Mutating a minibinder against a bacterial PIN domain-containing protein

The target is a PIN domain-containing protein from bacteria.

Target sequence: MSYLLDTHVFLWALSNPDRIRSEIRALILNPLYPVFISAISAVEISIKQTLGKLQAPNNLEQEIEKRGFQTLALEYRHGARLRHLPNHHQDPFDRLLLAQALEESLTLITHDKKLTSYSAKVLLT

Starting binder sequence: MRITVEVVEREKNGSVYYVLIIEKTDDNGDTIFRFEMRVSSKEIVELLVKIVLEYLKDEGQPVEYRYRKEIVN

Folding the sequences together gives this model.
């Protein structure tokens, strides 16, 4: 099984791991399971830092590498997948992360209960 | 305070790529925060710009969007 962390779960893994359920935390620490961090999370973090809505480390790529996570690039097919998602009221970054997870057959780990309505491949923490 | 979103189209050795730049400057024009990301696809950078501008609009944040081209030697 391969996982994609949403932006907030990624930040929790860096700074507040106790906010991640213990069974989920064990999954993302297991080296047998690939864990991805999307380029879209870098954009989301940048915008929210600009607005003063969150704080994050300066070198996200270093933090990703340090934890054995992998970066995941954004491709045209991920954006194209958005057209086929039901339009529920939610953050546009989360919609694109979900589209990317679906297109790449990844299990999305999120704190947002609303995302579970899209797919069984969403793991709530 | 002002926030700008800029796309720079760069041509190097016959190849074209894009740089998405998100920058916050103070009233003196000094950079408070700057994010840059290289993007190889025009369609992806346009999607990212759309998402970023819609998000900033929904947050009530004035933003200036710029596009420019560069040739890199």
């Amino acid at each position: 099984m391969s996982y994609l962390l949403d932006t907030h779960v990624f930040l929790w893994a860096l700074s507040n791991p106790d906010r991640i359920r213990s069974e989920i935390r064990a999954l993302i620490l297991n080296p047998l399971y690939p864990v991805f961090i999307s380029a879209i999370s870098a954009v989301e973090i940048s915008i929210k830092q600009t607005l003063g809505k969150l704080q994050a480390p300066n070198n996200l790529e270093q933090e990703i590498e340090k934890r054995g996570f992998q970066t995941l690039a954004l491709e045209y097919r991920h954006g194209a997948r958005l057209r086929h998602l039901p339009n529920h009221h939610q953050d546009p970054f989360d919609r694109l992360l979900l589209a990317q997870a679906l297109e790449e057959s990844l299990t999305l780990i999120t704190h947002d209960k609303k995302l579970t309505s899209y797919s069984a491949k969403v793991l709530l923490t | 305070m002002r926030i700008t979103v800029e796309v720079v189209e760069r041509e190097k050795n016959g190849s074209v790529y894009y740089v998405l730049i998100i920058e916050k400057t103070d009233d003196n024009g000094d950079t408070i925060f700057r994010f840059e990301m290289r993007v190889s696809s025009k369609e992806i950078v346009e999607l990212l710009v759309k998402i970023v501008l819609e998000y900033l609009k929904d947050e009530g944040q004035p933003v200036e969007y710029r596009y420019r081209k560069e040739i890199v030697n």

Structures and binding effects alike are computed by a model, not measured.

Design 1. What happens when the starting binder, the first reference, takes I to D at position 22 and L to A at position 47?

Result: It ranks lower, and both mutations are dropped. On strand 2, D22 still contacts target I47 and adds hydrogen bonds to target S46 and T50. In the binder's helix, A47 loses target L96. Burying a charge, losing hydrophobic contact, or both may be responsible.

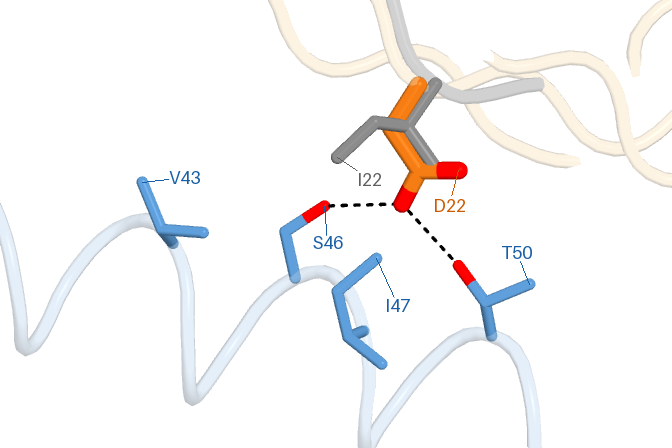
I to D at position 22, with the old side chain gray, the new one orange, and target V43, S46, I47 and T50 blue. Only one of the repeated predictions is pictured each time, with dashes for its possible hydrogen bonds; a bond that most other predictions lack is treated as absent in the text.

Design 2. How does Q to L at binder position 61 fare?

Result: The modelled interaction gets weaker, so Q61 stays. This loop glutamine rests against target L51, whereas leucine only grazes it. Fit seems to matter more here than hydrophobicity.

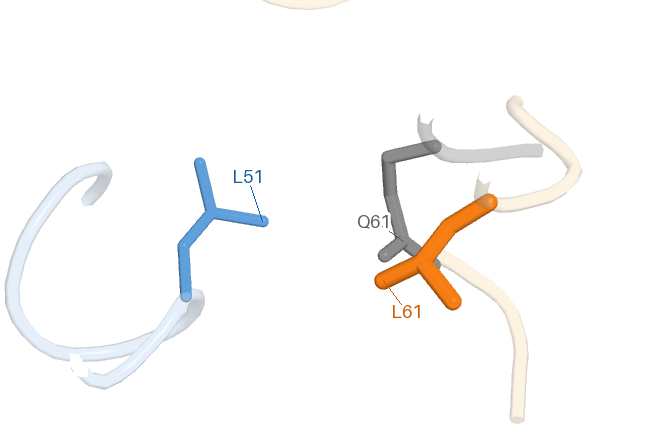
Q to L at position 61, with target L51.

Design 3. What about F to N at position 33 with E to L at position 59?

Result: The ranking hardly moves, and neither is kept. On strand 3, N33 trades packing against target Q49 and S46 for a hydrogen bond to target T50. In the helix, L59 touches target K53 but gives up the salt bridge to it and the contact with target L51. Gains and losses may cancel.

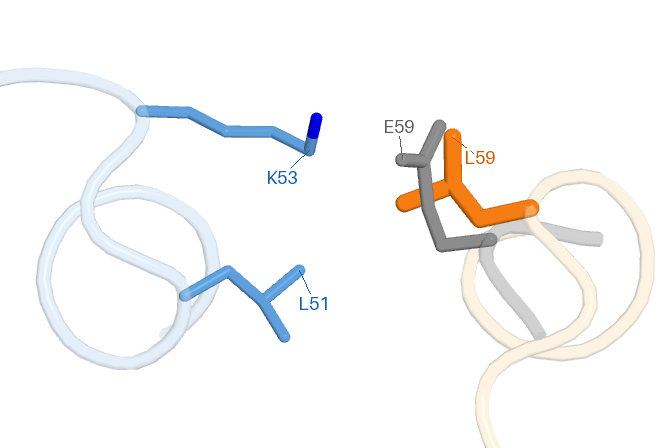
E to L at position 59, with target L51 and K53.

Design 4. How do I to M at position 22 and Q to V at position 61 compare with the reference?

Result: The design is about level, so the reference stands. M22 only brushes target V43, S46 and I47, while V61 preserves the contact with target L51.

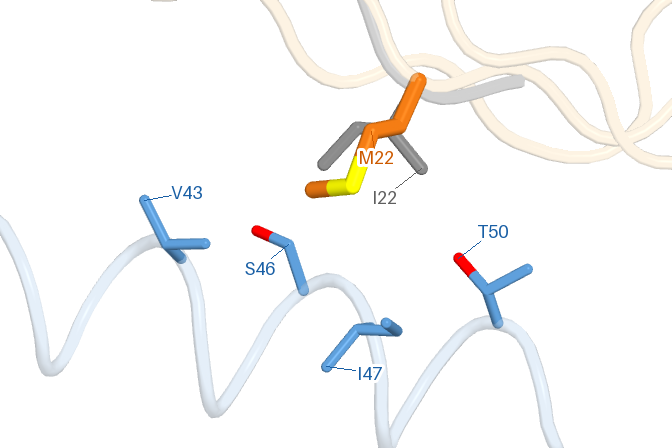
I to M at position 22, with target V43, S46, I47 and T50.

Design 5. What follows from E to S at position 6 and F to H at position 33?

Result: This pair outperforms the reference in silico, and both carry forward. Position 6, on strand 1, has no stable target contact before or after. H33 keeps target Q49 but loses target S46. A smaller, polar ring may suit this polar patch, although neither mutation is tested alone.

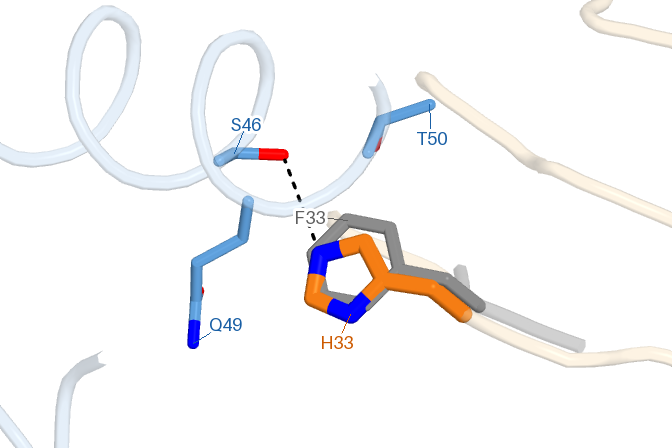
F to H at position 33, with target S46, Q49 and T50.

Design 6. What does S to T at position 40 do?

Result: The calculation shows little preference, and S40 stays. Neither side chain at this binder loop position engages the target consistently.

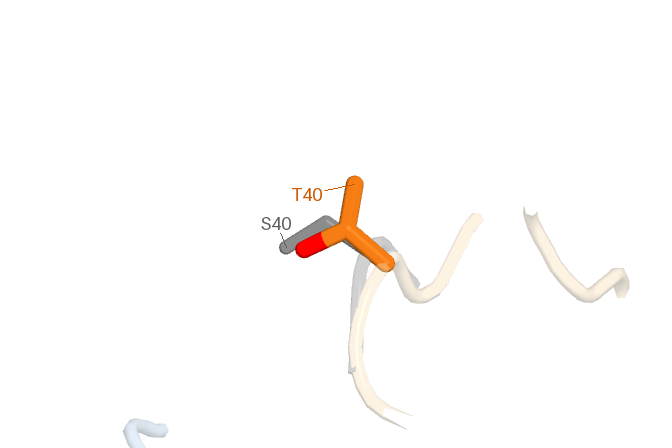
S to T at position 40, with no target residue close enough to show.

Design 7. How does I to L at position 22 fare?

Result: It ranks higher and becomes the reference. L22 packs against target S46 as well as target I47. Binder H33 gains target T50, while binder Y55 loses target K48. Leucine is about as large and hydrophobic as isoleucine, so its different branching probably fits this target helix better.

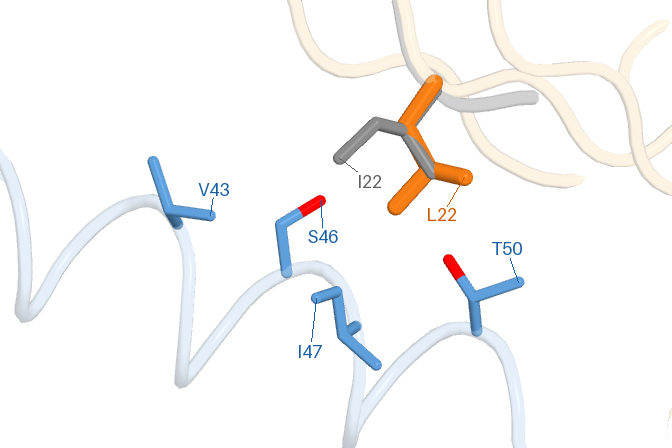
I to L at position 22, with target V43, S46, I47 and T50.

Design 8. What comes of F to M at position 35 with I to L at position 44?

Result: The pair is inferior by the score and is discarded. On strand 3, M35 retains target V43 and S46 but loses A42. In the helix, L44 retains target L74 and E75 but loses Y76. Either loss could outweigh binder L47's new contact with target G79.

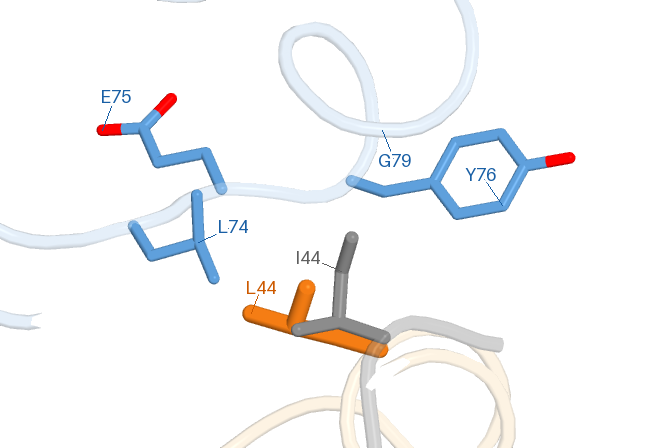
I to L at position 44, with target L74, E75, Y76 and G79.

Design 9. What about K to R at position 24 and I to F at position 44?

Result: The modelled interaction gets much weaker, and neither is kept. On strand 2, R24 preserves lysine's packing against target T50 and the hydrogen bond to its backbone. F44 exchanges target E75 for G79, and binder L22 loses target S46. The ring may be too bulky for this site, but an effect of arginine cannot be excluded.

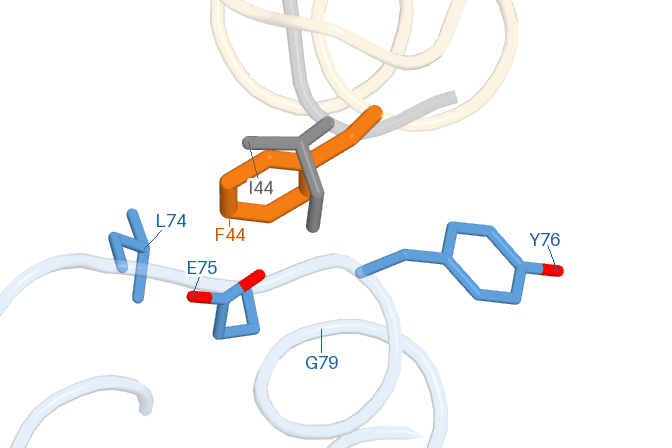
I to F at position 44, with target L74, E75, Y76 and G79.

Design 10. How do L to M at position 22 and F to S at position 35 perform together?

Result: They roughly tie with the reference, which stays. M22 keeps target S46 and I47, but S35 gives up the ring's packing and merely skims target S46 and T50. Other contacts shift, with binder M37 reaching target A42 and binder L47 reaching target L74, which may compensate.

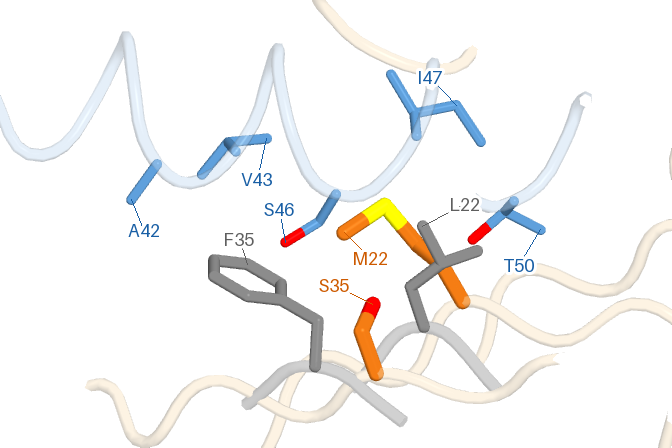
L to M at position 22 and F to S at position 35, with target A42, V43, S46, I47 and T50.

Design 11. What does S to T at position 40 do now that the binder carries L22?

Result: The ranking is essentially unchanged, and the mutation is not adopted. Neither serine nor threonine makes lasting contact with the target.

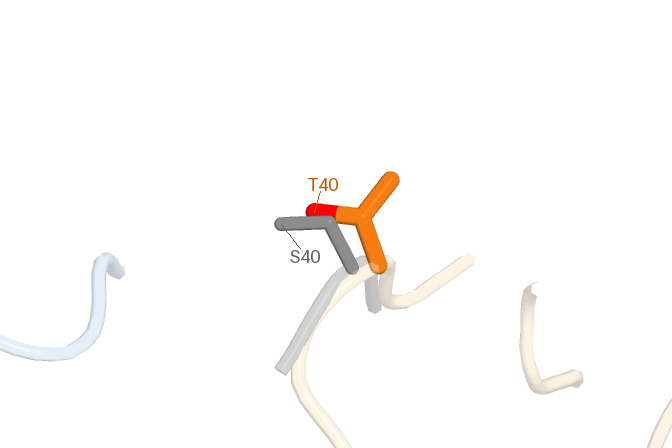
S to T at position 40, with no target residue near enough to draw.

Design 12. How does I to V at position 44 fare?

Result: It performs comparably in silico, and I44 stays. Valine is smaller but also beta-branched, and still reaches target L74, E75 and Y76. Binder Y55 loses target L51 at no evident cost.

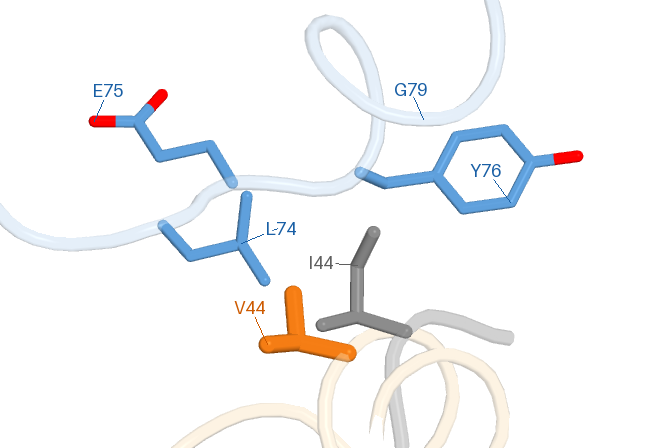
I to V at position 44, with target L74, E75, Y76 and G79.

Design 13. What happens when S to T at position 40 joins P to T at position 62?

Result: The calculation favors the pair, making this the new reference. T40 now lightly brushes target E75, while loop position 62 has no stable target contact either way. Since T40 alone changes little, the gain probably comes from replacing proline or from the combination. The contacts do not explain it.

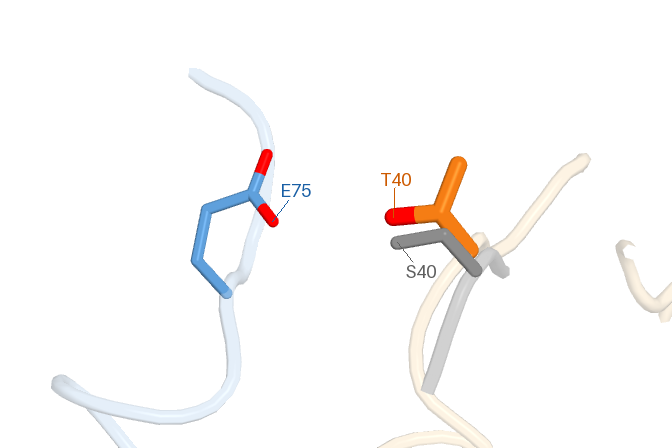
S to T at position 40, with target E75.

Design 14. What is the effect of D to G at position 58?

Result: The design ranks about the same, and D58 stays. Neither residue at this position in the binder's helix holds a contact with the target.

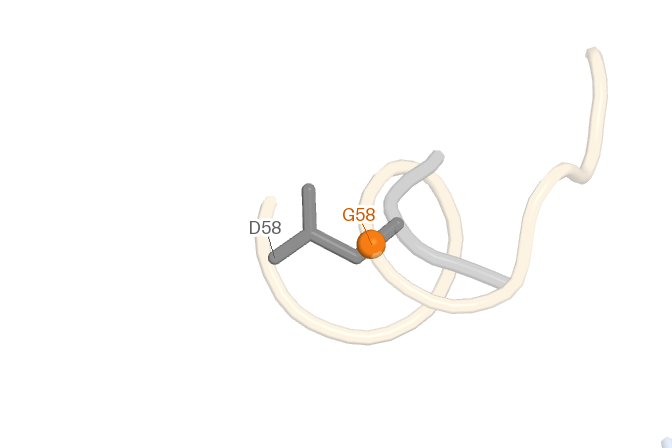
D to G at position 58, with no target residue close enough to show.

Design 15. What about combining I to V at position 44 with D to G at position 58?

Result: Together they underperform in silico and are dropped. V44 keeps isoleucine's target partners and G58 has none, so the contacts offer no explanation. Each is tolerated alone, V44 in an earlier reference, but two weaker helix formers in one helix may be too much.

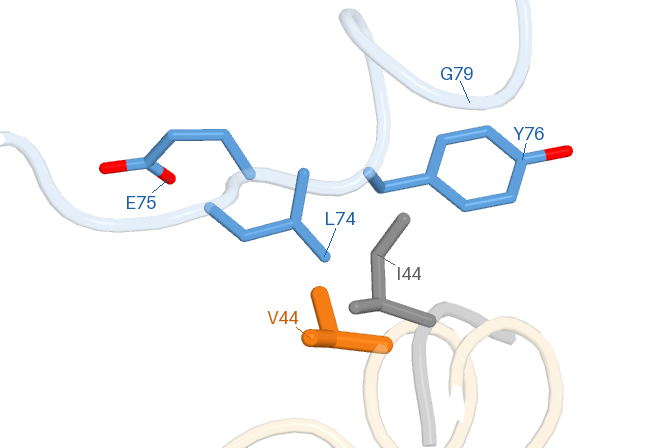
I to V at position 44, with target L74, E75, Y76 and G79.

Design 16. How does V to A at position 52 fare?

Result: The modelled interaction holds about steady, and the reference is retained. In the helix, the smaller A52 still meets target I47. Binder L56 now touches that residue too, perhaps making up for the lost bulk.

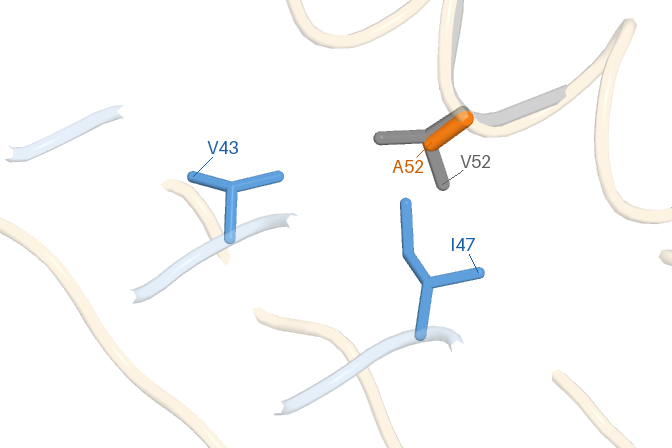
V to A at position 52, with target V43 and I47.

The best overall is design 13, which ranks far higher than the start and has a confidently predicted interface. It carries E to S at position 6, I to L at position 22, F to H at position 33, S to T at position 40 and P to T at position 62.

Final binder sequence: MRITVSVVEREKNGSVYYVLILEKTDDNGDTIHRFEMRVTSKEIVELLVKIVLEYLKDEGQTVEYRYRKEIVN

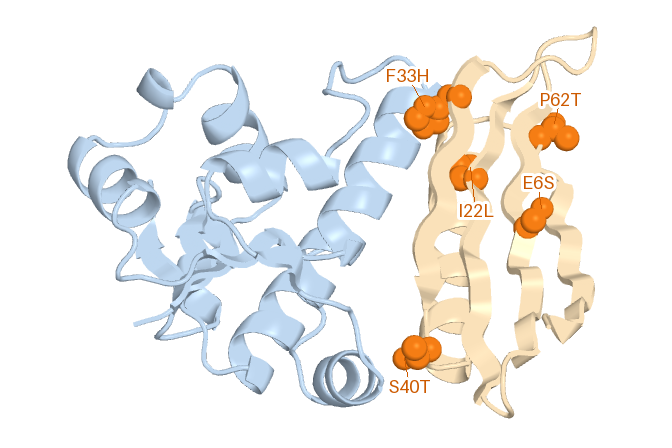
The final complex, with the target pale blue, the binder pale orange and side chains that differ from the start as orange spheres.

The predictions favor a largely hydrophobic binder face with polar edges. On the binder's strands, leucine is preferred at position 22, against target S46 and I47. Beside it, binder F35 and M37 cover target V43, although F35 appears replaceable alongside M22. At the edges, binder H33 hydrogen-bonds to target S46, binder K24 to the backbone of target T50, and binder E59 forms a possibly dispensable salt bridge with target K53.

Along the binder's helix, the favored designs place a compact, beta-branched residue at position 44 against target L74, E75 and Y76. They keep binder L47 on target L96, and binder I51 and Y55 on target F93.

The calculation disfavors leucine at binder position 61. It also argues against the binder pairs D22 with A47, M35 with L44, V44 with G58, and especially R24 with F44, without showing which member of each pair is responsible.